The target was the host cell attachment protein from Leptospira.

Target sequence: MKNKWVVVANRSEAKIFEYKGSRKGLELLESIENPKGRMKNRELIPNSSGRGKRAKAQKIAFDTKSVQEPKRRVAESFASQISAVITQGRKSNRFLSLVLISEPRFLGMLLDKMDRKSQSMIFHKMGKDIITTNNREILSHLREILV

Starting nanobody (VHH), numbered sequentially along the chain: EVQLLESGGGEVQPGGSLRLSCAASGFTFSDYNMSWYRQAPGKQREWVSTIPVSGETHYAESVKGRFTISRDNAKNTLYLQMSSLRAEDTAVYYCAAQNVFTVSSGAVRDNSMDYWGQGTLVTVKP

Predicted complex (target, then binder):
Amino acid sequence: MKNKWVVVANRSEAKIFEYKGSRKGLELLESIENPKGRMKNRELIPNSSGRGKRAKAQKIAFDTKSVQEPKRRVAESFASQISAVITQGRKSNRFLSLVLISEPRFLGMLLDKMDRKSQSMIFHKMGKDIITTNNREILSHLREILV
Amino acid sequence: EVQLLESGGGEVQPGGSLRLSCAASGFTFSDYNMSWYRQAPGKQREWVSTIPVSGETHYAESVKGRFTISRDNAKNTLYLQMSSLRAEDTAVYYCAAQNVFTVSSGAVRDNSMDYWGQGTLVTVKP
Repeated sequence: MKNKWVVVANRSEAKIFEYKGSRKGLELLESIENPKGRMKNRELIPNSSGRGKRAKAQKIAFDTKSVQEPKRRVAESFASQISAVITQGRKSNRFLSLVLISEPRFLGMLLDKMDRKSQSMIFHKMGKDIITTNNREILSHLREILV
Repeated sequence: EVQLLESGGGEVQPGGSLRLSCAASGFTFSDYNMSWYRQAPGKQREWVSTIPVSGETHYAESVKGRFTISRDNAKNTLYLQMSSLRAEDTAVYYCAAQNVFTVSSGAVRDNSMDYWGQGTLVTVKP
């Protein structure tokens, strides 16, 4: 059995598993919640007038820091936190390979926060938001690449 | 222009051997995890084997002990040595690549692979 970590994440939560083989499946090592990752920009800036229409238009036309910054900063901070757990696991020889599964935009943020050594341990990455409470469902997505 | 070009397919008797090759161009080969997939007629494409950037090889249970994946980064070439071939190994075999350092738009579709080859047919005669 090779020590493999499976990290499933989105901007609001992350679960880190050890893959124990086809019989034992996944063992949850750590679960991290980011309640602020579900908040809208308006909720993160008191008395802000940030509205859905402006958020859509700003995504395409402007990409201004002032509108996206609280939500983006919360997501980037969470990605840094997850990356630090991965780095510590690597330095402690807790895994030989890594599977990353995350919503595509957050996956990009997570990769940006990881160092090259940790990135090189990725066996497979998957741009899917499948954070669930059911290990069996996560395993079903992995069976194409872990059996 | 990215290309993955498989070769080495053909007909073989049960118990026989074949070596598949995949010549890669248009990207930095050593930055990519390289994989073999296969698809039998009327079935879904299935994973066969992966050799990551790290070099540690991984195999589907159905091919363990019979297939060996390898890569030559100097020649930008991926290999699959197949032995003890069985009728159920009959399929079109595809080379696939995934960059582990970046996320591309194509990586969020089927199996999250960035690039796919055209395939090479392996037929194991009954």

Every structure and outcome here came from computational prediction of the interface, not from measurement.

The first step gave the binder N33F, and its predicted engagement with the target was impaired. N33, in CDR1, had hydrogen-bonded to the backbone of target I122 and F123. The phenyl ring could make neither bond and rested against target K125 instead. Binder S54 and N111 gained contacts with target S120 and H124, while binder Q98 lost its bond to the target K125 backbone. The new contacts apparently did not repay the lost hydrogen bonds, and the starting design remained the template, the best design so far.

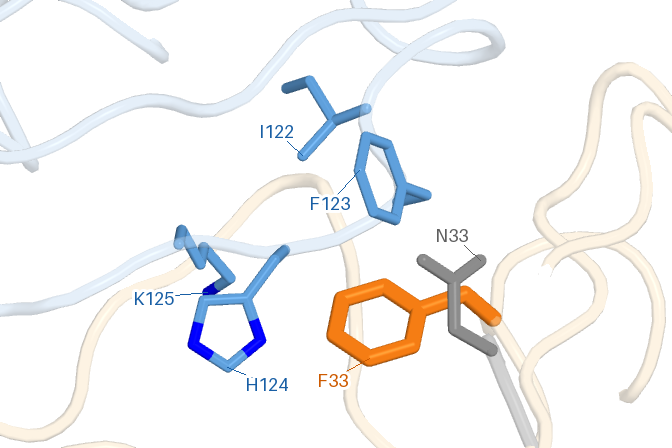
N33F beside target I122, F123, H124 and K125, with the old side chain in gray, the new one in orange and target residues in blue. Only one of the repeated predictions is pictured each time, with dashes for its possible hydrogen bonds; the text goes by what most predictions agree on, which may be fewer bonds.

When V103W was made in CDR3, predicted binding went up sharply. Valine had touched only target L107. Tryptophan kept that contact, reached target K125 and G127, and hydrogen-bonded to the backbone of target P104. Nearby, binder S105 met P104, and binder V100 moved from target I122 to S120 while gaining a backbone hydrogen bond to K125. The indole probably suited this site because it could span the target's helix and strand and also offer an NH donor. This variant became the template.

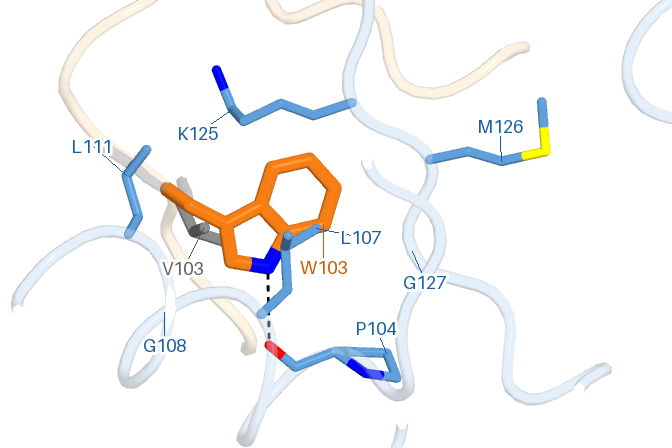
V103W among target residues including P104, L107, K125 and G127.

With that template as the baseline, N33T greatly lowered the expected affinity. The variant could not be placed reliably on the target, so its contacts were unknown. Threonine is polar but shorter than asparagine and lacks its amide, so it may have been unable to bridge the backbone of target I122 and F123. N33 was retained.

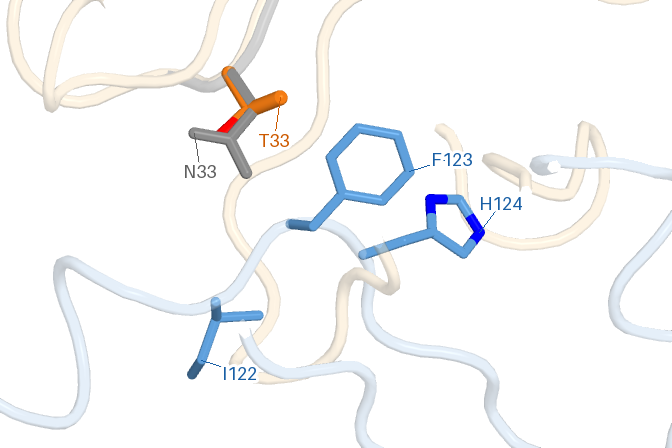
N33T laid onto the template's pose, beside target I122, F123 and H124.

With T102R in CDR3, the modelled binder appeared to hold the target about as tightly as before. T102 had made a backbone hydrogen bond to target K125, whereas arginine only brushed target L111 and K125. The long, charged side chain seemed to be accommodated without finding a useful partner, and the template did not change.

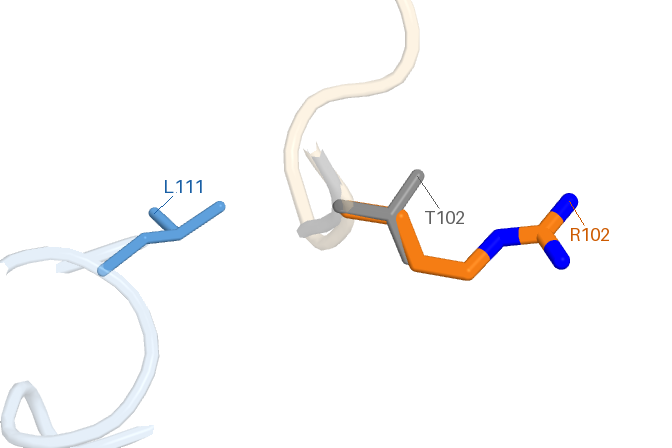
T102R near target L111.

Computed affinity following Q98E, also in CDR3, turned out far lower. Glutamine had lain against target H124 and K125 and bonded to the K125 backbone. Glutamate kept that bond, hydrogen-bonded to H124 and formed a salt bridge with K125. Elsewhere, however, binder V53 and V100 both left target S120, and V100 lost its backbone bond to K125. Those losses, perhaps with the cost of partly burying a charge, may have outweighed the salt bridge. The mutation was dropped.

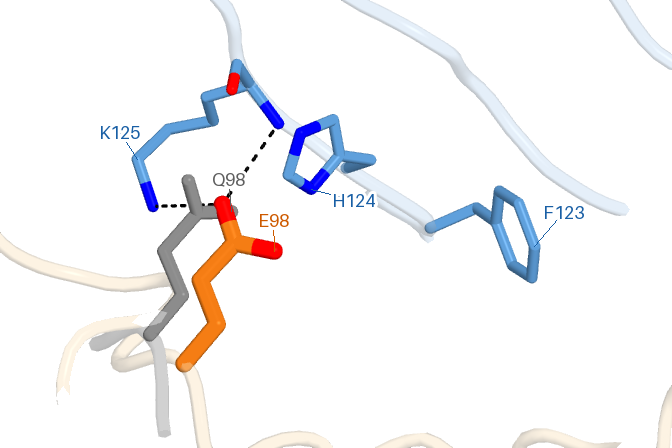
Q98E beside target F123, H124 and K125.

Once the binder took on V53G in CDR2, its modelled engagement was severely impaired. Valine had sat against target S120. Glycine made no lasting contact, and binder V100 also came away from S120. Removing the side chain probably cost packing and may have made the loop more flexible, so the template kept V53.

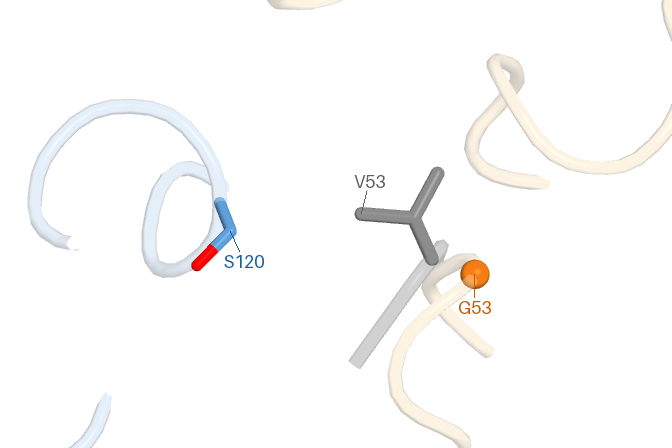
V53G near target S120.

With M113F made in CDR3, predicted binding went up. Both methionine and phenylalanine lay against target H124. Binder N111 gained a hydrogen bond to the backbone of target E144, while framework W47 lost contact with target F123. A rigid aromatic ring plausibly fitted the histidine better than a flexible chain had, although the contacts alone did not establish this. M113F joined V103W in the template.

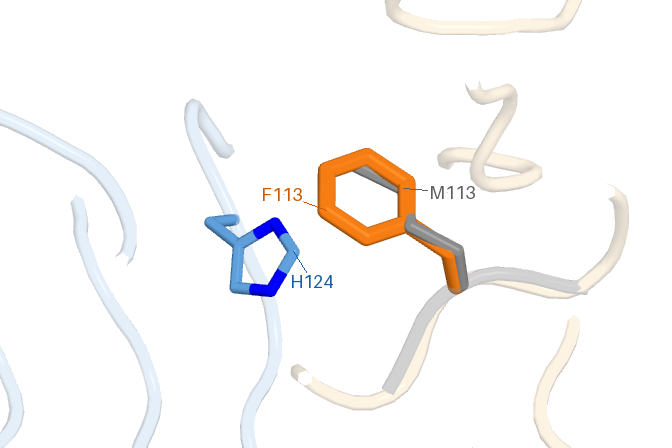
M113F beside target H124.

Against this new baseline, D31I in CDR1 lowered predicted affinity by a wide margin, and no dependable binding arrangement emerged. D31 had only grazed target R116 in the template, too light a contact to explain the loss. The pair had formed a salt bridge in the starting design, however, so attraction between their charges may still have mattered. D31 stayed.

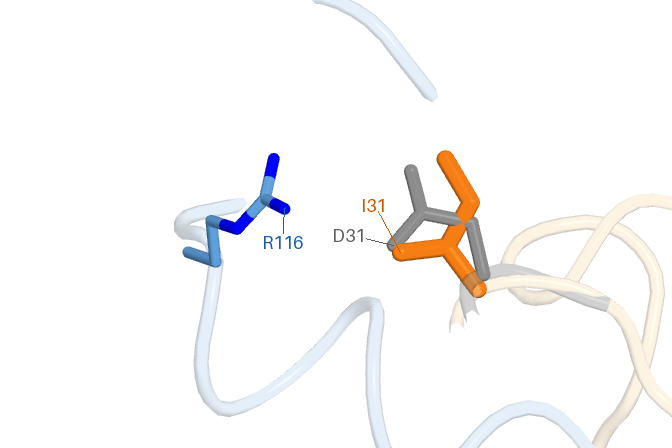
D31I laid onto the template's pose, near target R116.

With W103Q, the binder appeared in the prediction to bind less tightly. In the template, tryptophan had covered target P104, L107, G108, K125 and G127 and bonded to the P104 backbone. Glutamine touched only G108. The binder recovered the D31 salt bridge and the contacts of W47 and V100 with target F123 and I122. However, framework Y37 lost its bond to the target E144 backbone, and V100 let go of target S120 and K125. Since both valine and glutamine fell short here, the broad ring seemed important, and a hydrogen-bond donor alone insufficient. W103 was kept.

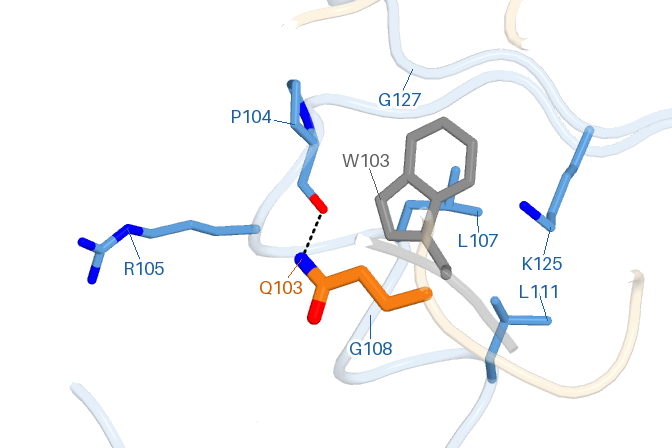
W103Q among target residues including P104, L107, G108, K125 and G127.

The next step repeated N33F, now on the template carrying W103 and F113, and computed affinity turned out far lower. This time the variant had no trustworthy placement on the target. The CDR3 mutations evidently had not made up for removing the amide that bonded to the backbone of target I122 and F123. The template stood.

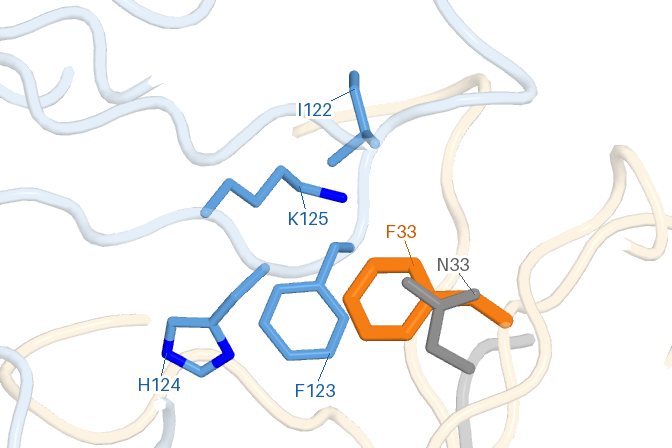
N33F near target I122, F123, H124 and K125.

When the binder took on Y59F in CDR2, its expected engagement was essentially preserved. Tyrosine had made only glancing contact with target V147, and phenylalanine made none that persisted, so the hydroxyl seemed to contribute little. Binder V100 again left target S120, which suggested that losing this contact alone did not account for the declines in other steps. Y59F was not carried forward.

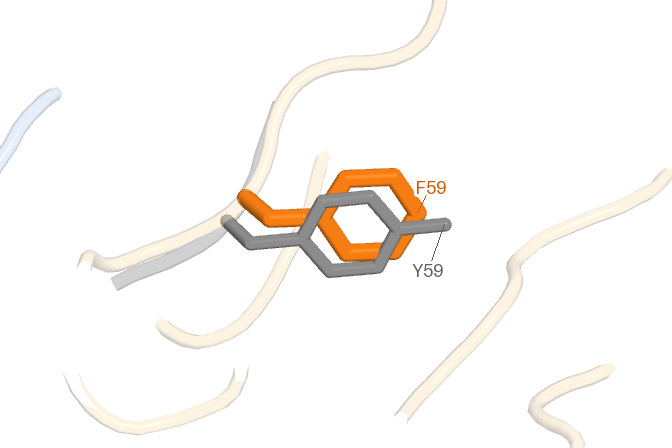
Y59F, with no target residue close enough to be drawn.

When F101L was made in CDR3, predicted binding went down steeply. Phenylalanine had stretched along a target helix, across R116, Q119 and S120, whereas leucine reached only Q119. Its binder neighbour V100 lost both its contact with S120 and its backbone bond to target K125. Hydrophobicity alone seemed insufficient: the ring probably covered the helix while also holding the adjacent loop in place. F101 remained.

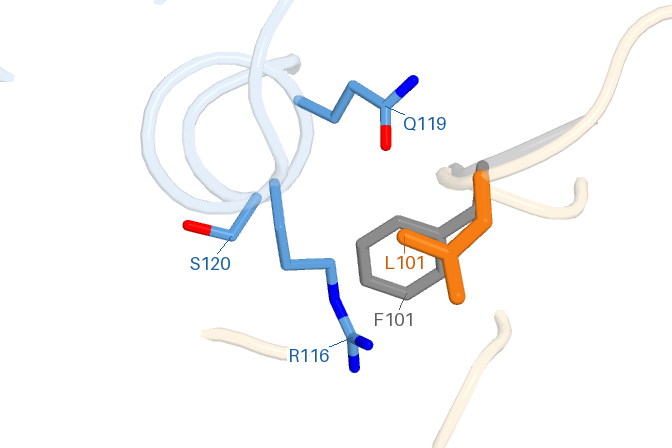
F101L beside target R116, Q119 and S120.

Relative to the template, H58E in CDR2 greatly lowered the computed affinity. Histidine had leaned on target F123, while the glutamate variant could not be positioned with any certainty. A likely reason was that a carboxylate made a poor replacement for a ring beside this nonpolar side chain. The mutation was discarded.

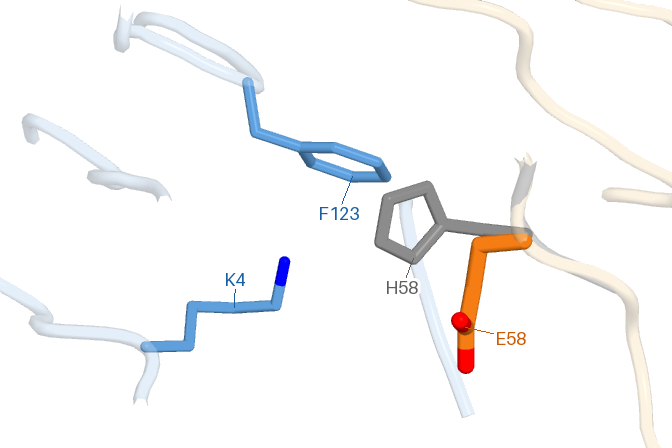
H58E laid onto the template's pose, near target K4 and F123.

With F101T, the modelled binder appeared to bind far less tightly. Like leucine, threonine kept target Q119 but lost R116 and S120, and binder V100 gave up the same contacts. Binder S105 also separated from target P104. Two smaller side chains, one nonpolar and one polar, had now fared similarly, pointing to a need for the ring's size and shape. The template again kept F101.

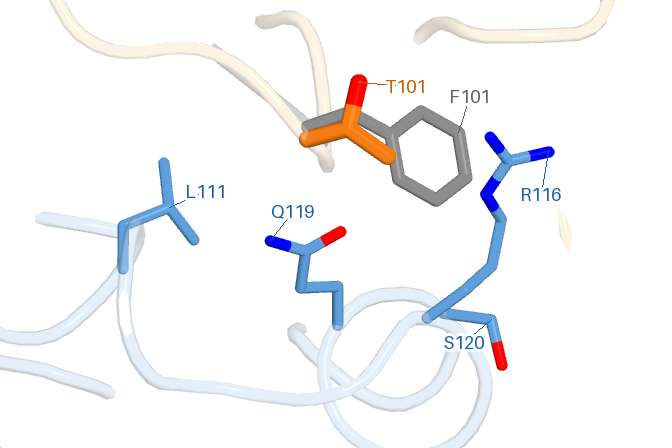
F101T beside target L111, R116, Q119 and S120.

Predicted affinity following F113W turned out about unchanged. Tryptophan rested on target H124 as phenylalanine had, and the larger ring found no additional partner. Binder N111 exchanged its hydrogen bond to the target E144 backbone for simple contact with that residue. This suggested that the earlier gain from M113F owed more to the aromatic ring than to that bond. F113 was retained.

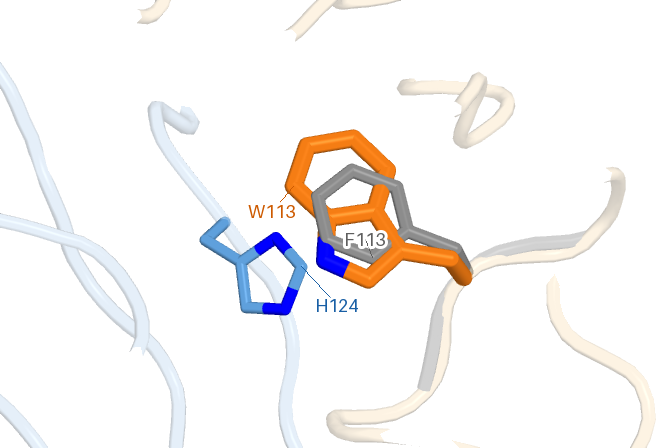
F113W beside target H124.

The best design overall carried V103W and M113F. It was predicted to bind far better than the starting nanobody, and its interface was modelled with confidence.

Final sequence: EVQLLESGGGEVQPGGSLRLSCAASGFTFSDYNMSWYRQAPGKQREWVSTIPVSGETHYAESVKGRFTISRDNAKNTLYLQMSSLRAEDTAVYYCAAQNVFTWSSGAVRDNSFDYWGQGTLVTVKP

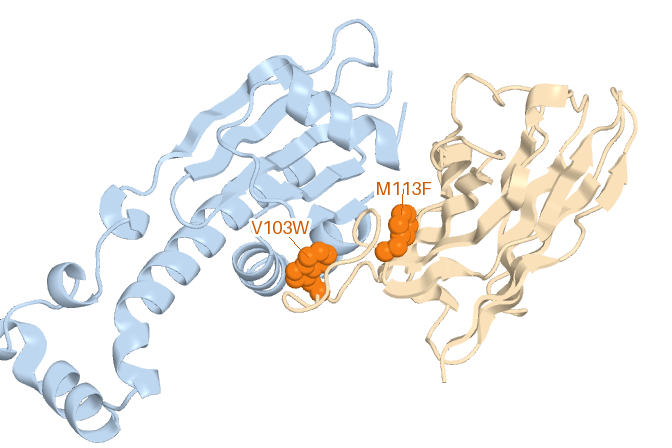
The whole final complex, with the target in pale blue, the binder in pale orange and the side chains changed by V103W and M113F as orange spheres.

Taken together, the predictions favored a binder that hydrogen-bonded along the target's I122 to G127 stretch and set aromatic rings around it. The hydrogen bonds came largely from the neutral amides of binder N33 and Q98 and from the CDR3 backbone. The preferred binder rings were tryptophan at 103, spanning the target's P104 helix and K125 strand, phenylalanine at 101 along target R116 to S120, phenylalanine or tryptophan at 113 against target H124, and histidine at 58 against target F123. The predictions also favored keeping binder V53 against target S120 and the acidic D31 near target R116. Framework Y37 and W47 contacted target E144 to V147, but were never varied.

Binder positions 59 and 102 each tolerated the one mutation tried, without benefit. The changes to avoid, by these predictions, were replacing the amide at binder position 33, putting smaller nonaromatic residues at 101 or 103, stripping the side chain from 53, making 31 hydrophobic, and introducing glutamate at 58 or 98, even where it could form a salt bridge.